Fitting a nanobody to a greasy protein surface

A surface rich in leucine, isoleucine, methionine and aromatic rings offers few charges or hydrogen bonds to steer a partner into place. That was the problem posed by this site on a bacterial STAS/SEC14 domain-containing protein, against which a series of nanobody variants was ranked. Every structure and binding effect here was computed, and none was measured.

Target sequence: MLKLLSGFDHDTVAIRASGVVTGEDYDQELLPVIEEKLKDHACIKLWYEFDEAFEGISVGTLWDDAKLGLFHLTDFYRVAFITDSRLVAGMANALAYMIPCPVKVFERSETGQALQWMKESETSETV

Starting nanobody: QVQLQESGGGLVQPGGSLRLSCAASGGTSDRFVLSWVRQAPGEGREWVSSIVGSNGRTFYADSVKGRFTIARDNVKNTLYLLMDSLKSDDTAVYYCAKIEIFPGFFFEIHWGQGTQVTVSS

Here is the predicted structure of the unmutated complex.
């Protein structure tokens, strides 16, 4: 399950993953929001939070090249992963080297630090 | 389609060594990470180690640093975990995992079937 979070900057997509994240979650919750934000912004920030109920990602095997071709990793200019899971944190830290923008992993107790970090990179440009 | 097949598990004495292998094939993304993850009976999955597909950078959980080595043979498309100084706490099913990242922050996680490692005196 993916849930949209409110209270973030206008150029930020913020989501929380809980339970099993599916292809339907991506199509219904994440993709439309990214699409809408990119209409108003050349690139956007991502806040990807994993809660205690997060179990995994099971998107399935169906390729939809049209959907995957709508976006590029360069559409994002700052990414925060928020998790208390050492499994998720370990994987996210390794994945960060493949993402062409600043990426940082925070614990849920570090939410204030994460919010500050998300604002520091382009604060003068977004004000 | 990504296919992952682990081998090399078994019974070993404390302080012993073991090498796990994972034959990896398929995939559609140039951006991926190969990982070892373990699950002890009655416990959740624990990340052990990762290697980045594009540049070979390695990462280790604190619990295995200095004892385990992750390596990849790019020619054979085989992932290895070299385990030294094994302890009873290392007893688990060890899974090979491949994580592909796609545009839109779509992630695919592919799992092997697992191989049992038992450290027992």
């Amino acid at each position: 399950m993916l849930k949209l979070l409110s209270g973030f900057d206008h150029d930020t997509v913020a989501i929380r993953a809980s339970g099993v994240v599916t292809g339907e979650d991506y199509d219904q919750e994440l993709l439309p929001v990214i699409e809408e934000k990119l209409k108003d912004h050349a690139c956007i920030k991502l806040w990807y939070e994993f809660d205690e109920a997060f179990e995994g990602i099971s998107v399935g095997t169906l390729w939809d090249d049209a959907k995957l071709g709508l976006f590029h990793l360069t559409d994002f200019y700052r990414v925060a992963f928020i998790t208390d899971s050492r499994l998720v944190a370990g994987m996210a830290n390794a994945l960060a080297y493949m993402i062409p923008c600043p990426v940082k992993v925070f614990e849920r107790s570090e939410t204030g630090q994460a919010l500050q970090w998300m604002k520091e990179s382009e604060t003068s440009e977004t004000v | 389609q990504v296919q992952l097949q682990e081998s090399g598990g078994g019974l070993v004495q404390p302080g012993g060594s073991l090498r796990l292998s994972c034959a990896a094939s398929g995939g559609t993304s140039d951006r991926f990470v190969l990982s070892w993850v373990r699950q002890a009976p009655g416990e959740g999955r624990e990340w052990v180690s990762s290697i980045v597909g594009s540049n070979g950078r390695t990462f280790y959980a604190d619990s295995v640093k200095g004892r385990f080595t992750i390596a990849r043979d790019n020619v054979k498309n085989t992932l290895y975990l070299l385990m030294d100084s094994l302890k009873s706490d290392d007893t688990a099913v060890y899974y090979c995992a491949k994580i592909e990242i796609f545009p839109g922050f779509f992630f695919e996680i592919h799992w092997g079937q697992g191989t049992q490692v038992t450290v027992s005196s």

Residues are numbered sequentially along each chain, without an antibody numbering scheme. Mutations are always in the binder, whose binding loops are CDR1, CDR2 and CDR3. Each design was built on the best so far, called the working design.

The first design carried P103F, replacing a CDR3 proline that rested against target F71. The mutation appeared to impair predicted binding severely, and no reliable pose emerged. Proline restricts the backbone, so the loop may have needed that stiffness, or lacked room for a phenyl ring.

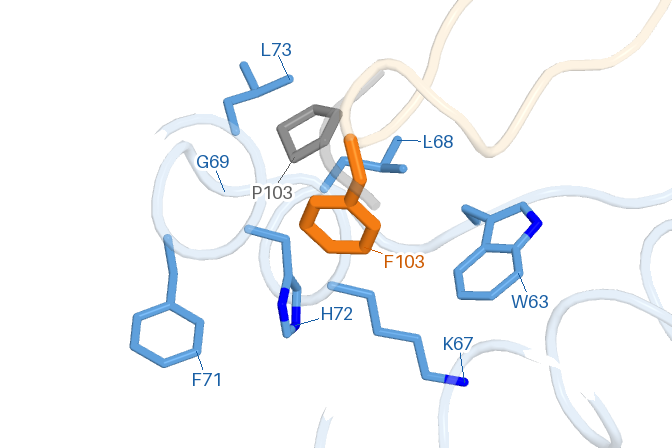
P103F near target L68, F71 and H72, with the old side chain gray, the new one orange and target residues blue. Each close-up shows one of several predicted models, with close polar atoms joined by dashes; only those that persist from model to model count as bonds in the text.

Next came V33I+F102L+G104M. Binder V33, in CDR1, touched target A94, L95 and M98. In CDR3, F102 met target L68, while G104 grazed target L30, I34, F71 and F76. With these mutations, the modelled hold loosened greatly and the binder's placement became uncertain. Added bulk at 33 or 104 may have crowded the interface, but no mutation was isolated.

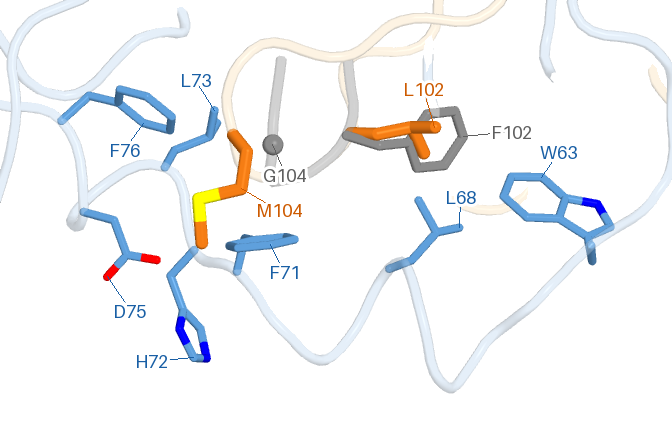
G104M and F102L, overlaid on the earlier pose, near target W63, L68, F71 and F76.

F32R+V33M+F102V changed the same valine and phenylalanine, along with binder F32, which brushed target M98. Of the working design and this variant, the better predicted binder was the working design. The variant had no dependable pose, so its contacts could not explain the loss.

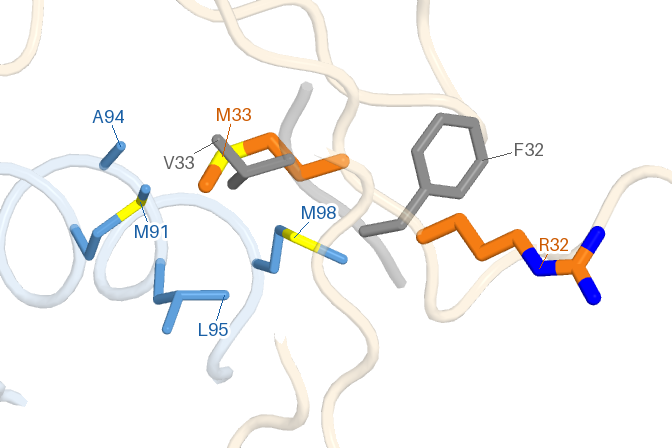
V33M and F32R beside target A94, L95 and M98.

F105E replaced a CDR3 ring lying among target L46, L73, F76, V79 and I99. It made for a far worse predicted binder, with no trustworthy pose. Burying a carboxylate among these nonpolar side chains would probably strip away its water and offer little in return.

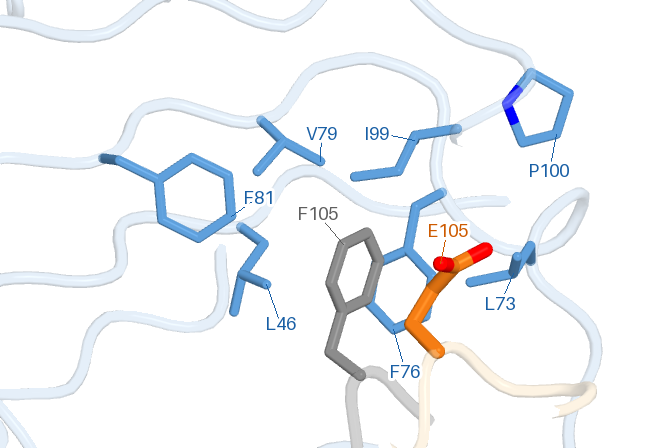
F105E, overlaid on the earlier pose, among target L46, F76, V79 and I99.

F105I put isoleucine in place of that same ring. It appeared to improve computed binding and joined the working design. Binder I105 kept the contacts except for target V79, and framework R45 gained one with target L87. Taken with the glutamate result, this suggested that the pocket needed a hydrophobic occupant but not necessarily an aromatic one.

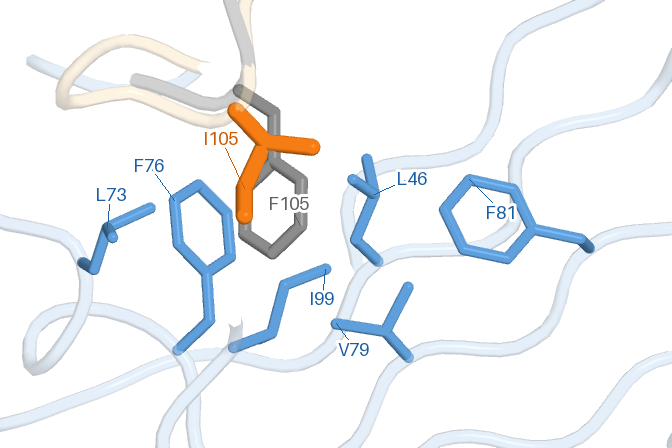
F105I among target L46, L73, F76 and I99.

S50F+F59V+I101F spanned two loops. In CDR2, S50 skimmed target A94 and F59 lay against target A94 and Y97, while I101 in CDR3 met target M98 and I99. The predicted hold loosened sharply, leaving no clear pose. The new rings may have been too large, or the lost one may have mattered.

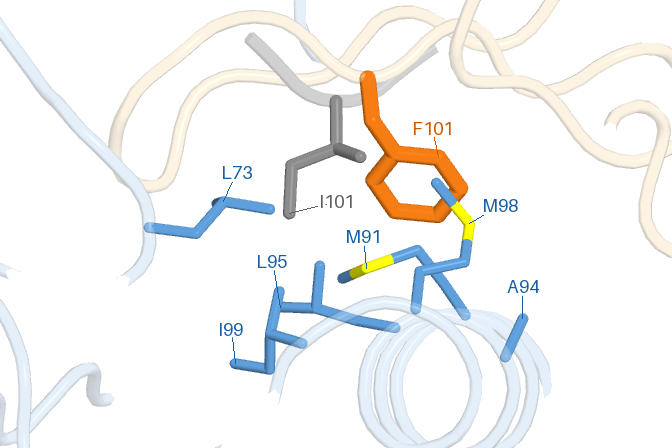
I101F near target L73, L95, M98 and I99.

F107V shrank a CDR3 side chain that touched target I57, F81 and L95. Of the two, the working design was by far the better predicted binder. The variant could not be placed reliably, and valine was probably too short to fill the vacated space.

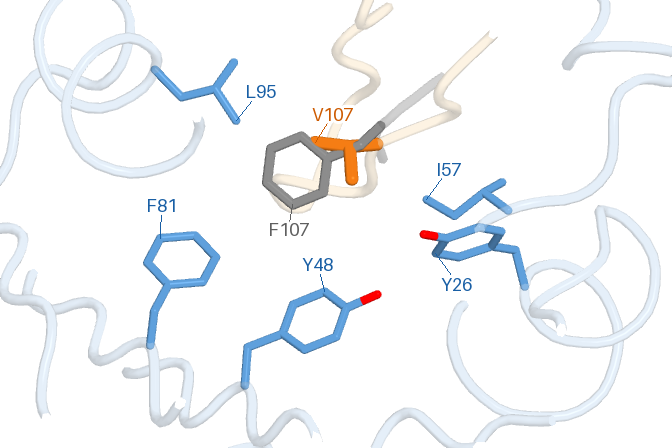
F107V beside target I57, F81 and L95.

F32V changed only the CDR1 ring that brushed target M98. It made for a worse predicted binder. Valine kept that marginal contact, but others rearranged: binder R31 lost target L73 and binder F106 lost target L68, while binder I101, F102 and P103 gained contacts. The ring may therefore have helped indirectly, by shaping the loops.

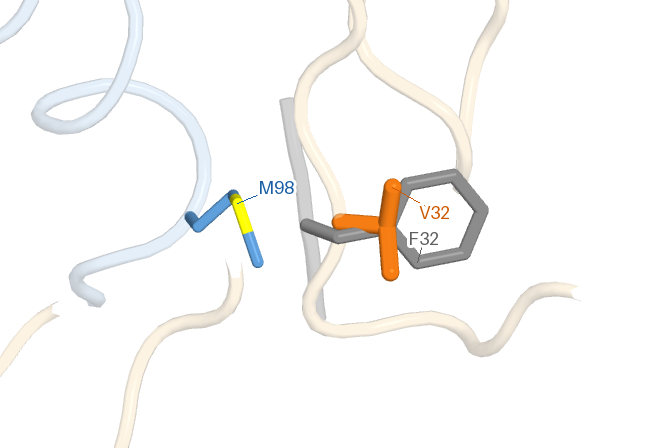
F32V next to target M98.

S50Y enlarged the CDR2 serine that skimmed target A94. It appeared to impair modelled binding greatly. The tyrosine pressed against target A94 and hydrogen-bonded to the backbone of target G90, but the pose moved. Binder V33, V37 and F59 lost target L95, L87 and A94, respectively. The ring seemed to act as a wedge, costing more than it gained.

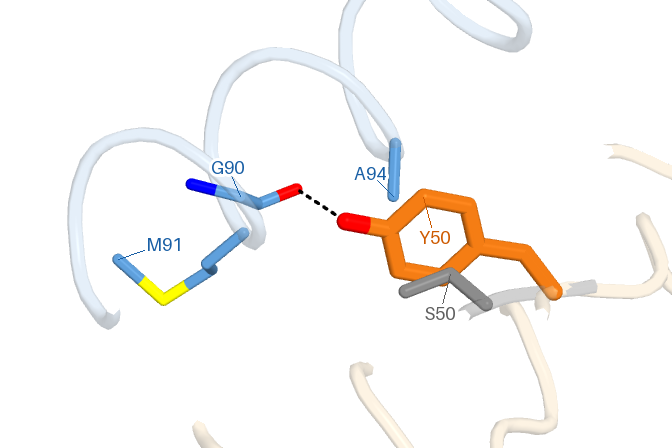
S50Y beside target G90, M91 and A94.

E108F replaced a CDR3 glutamate that touched target S58 and hydrogen-bonded to the backbone of target V59. With it, the computed hold became much looser and the pose uncertain. A phenyl ring cannot make that bond, and its bulk may also have suited this target loop poorly.

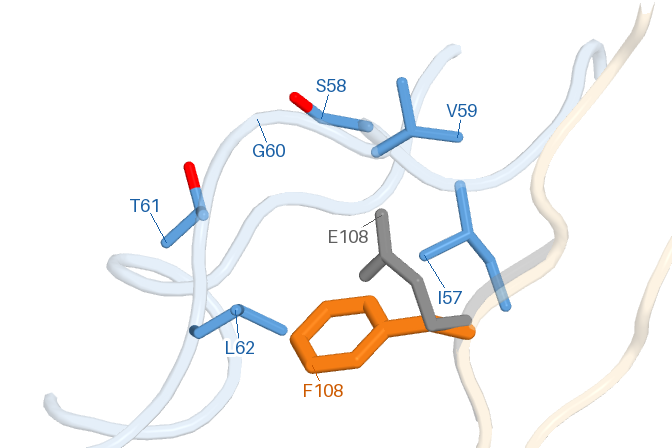
E108F alongside target S58, V59 and G60.

In F32R+V33D+I109T, the old valine sat against target A94 and L95, while binder F32 and I109 only grazed target M98 and I57, respectively. The better predicted binder, by a wide margin, was the working design. The variant lacked a credible pose. Aspartate facing a nonpolar helix was a plausible cause, though the other mutations could have contributed.

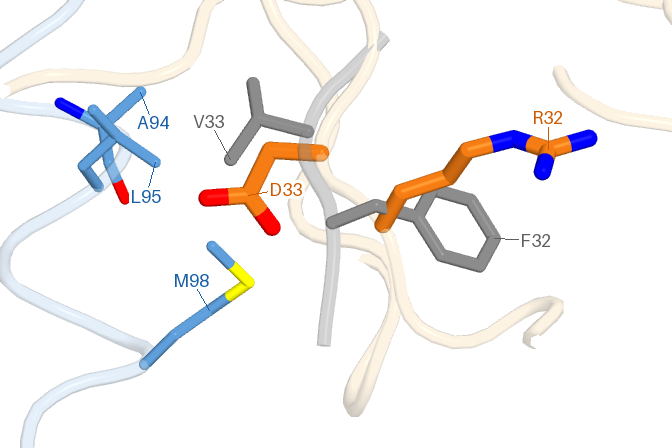
V33D and F32R, overlaid on the earlier pose, near target A94, L95 and M98.

F32V+G104L+F107H altered the ring near target M98, the glycine near target I34, F71 and F76, and the ring against target I57, F81 and L95. It made for a far worse predicted binder, with no settled pose. F32V had already hurt alone, and bulk at 104 or polarity at 107 may have deepened the loss.

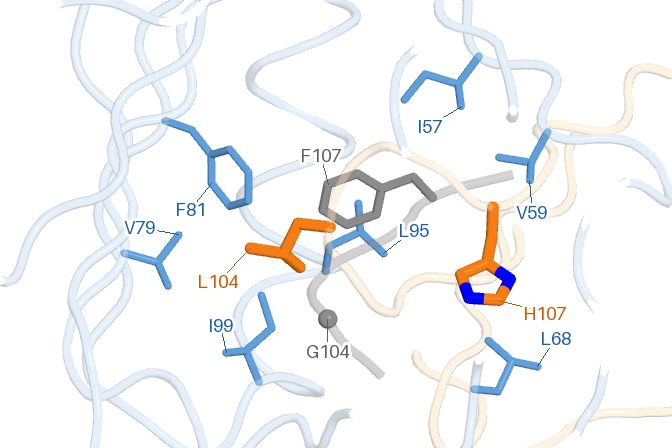
G104L and F107H, overlaid on the earlier pose, near target I57, L68, F81 and L95.

R31W+F32L+G104K changed binder R31, which lay against target L73 and M98, plus the lightly touching F32 and G104. The combination appeared to impair predicted binding badly, and the pose was unresolved. Lysine at 104 would bring size and charge to a mostly nonpolar spot, although the CDR1 mutations could equally have been responsible.

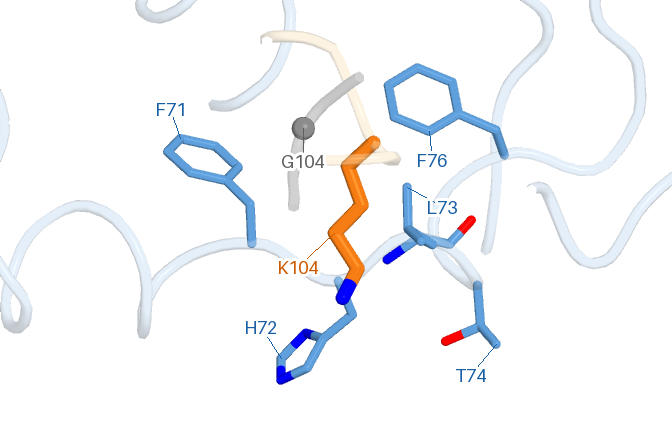
G104K, overlaid on the earlier pose, near target F71, L73 and F76.

F106R replaced a CDR3 ring that touched target Y26, W63 and L68. The predicted hold tightened, and the mutation joined F105I in the working design. Arginine stayed against target Y26 and formed a salt bridge with target D27. Binder H110 gained contact with target V59, while binder E108 lost its hydrogen bond there. Charge probably suited this spot because an opposite charge lay within reach.

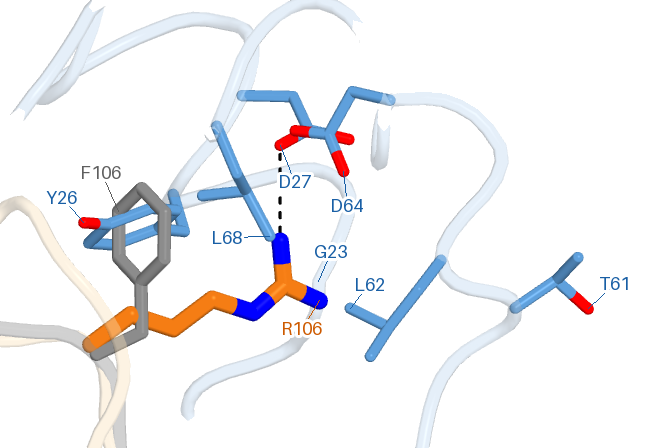
F106R near target Y26, D27 and L68.

I101L+I105F+F107I reshuffled the hydrophobic residues of CDR3. Binder I101 touched target L73 and I99, binder I105 met target L46, F76 and I99, and binder F107 met target Y48, I57, F81 and L95. Of the two, the better predicted binder was the variant, which became the working design. The leucine added target L95 and M98. The restored ring at 105 reached target V79 and took over target Y48 and F81, leaving the isoleucine at 107 with target I57 and L95. A smaller neighbour may have let that ring settle deeper, which would explain why the choice at 105 seemed to depend on context, but no single mutation could be credited.

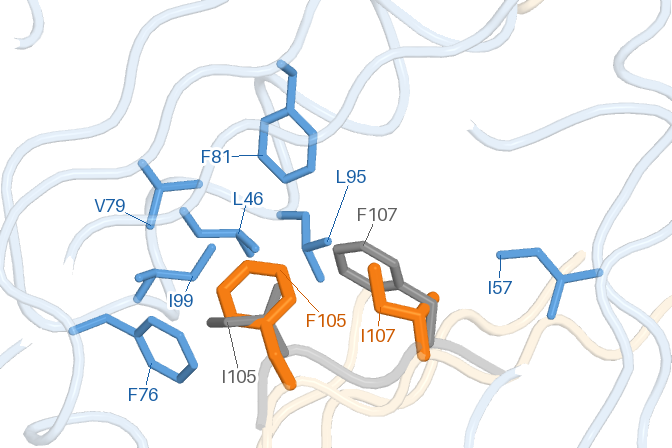
I105F and F107I among target L46, I57, F76, F81 and L95.

That design was the best overall, and was predicted to bind far better than the start. With position 105 back to phenylalanine, its net mutations were I101L+F106R+F107I. In its confidently modelled interface, binder R106 lay against target Y26 and W63 and hydrogen-bonded to the backbone of target G60, so the earlier salt bridge was not a fixed feature.

Final nanobody: QVQLQESGGGLVQPGGSLRLSCAASGGTSDRFVLSWVRQAPGEGREWVSSIVGSNGRTFYADSVKGRFTIARDNVKNTLYLLMDSLKSDDTAVYYCAKIELFPGFRIEIHWGQGTQVTVSS

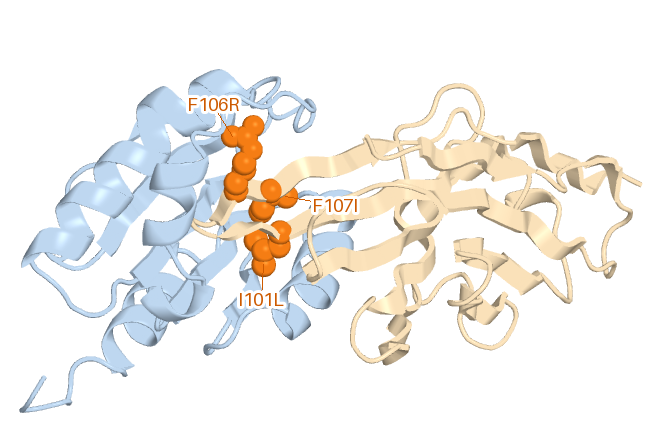
The whole final complex, with the target pale blue, the binder pale orange and the side chains of I101L, F106R and F107I as orange spheres.

For this target, the predictions favored a hydrophobic CDR3 core whose members fitted together: leucine at 101, phenylalanine at 105 in the pocket around target L46, F76 and F81, and isoleucine at 107. Beside it they favored polar side chains, with arginine at 106 and glutamate retained at 108. Binder R31, V33, R57 and F59 covered the target helix from A94 to M98, while framework V37, R45 and W47 gathered around target L87.

They also favored keeping binder P103 and F32, a small residue at 50 and, on evidence from combined mutations only, V33 and G104. The things to avoid were a negative charge in the pocket at 105, a side chain as short as valine at 107, and an aromatic ring at 50, 103 or 108.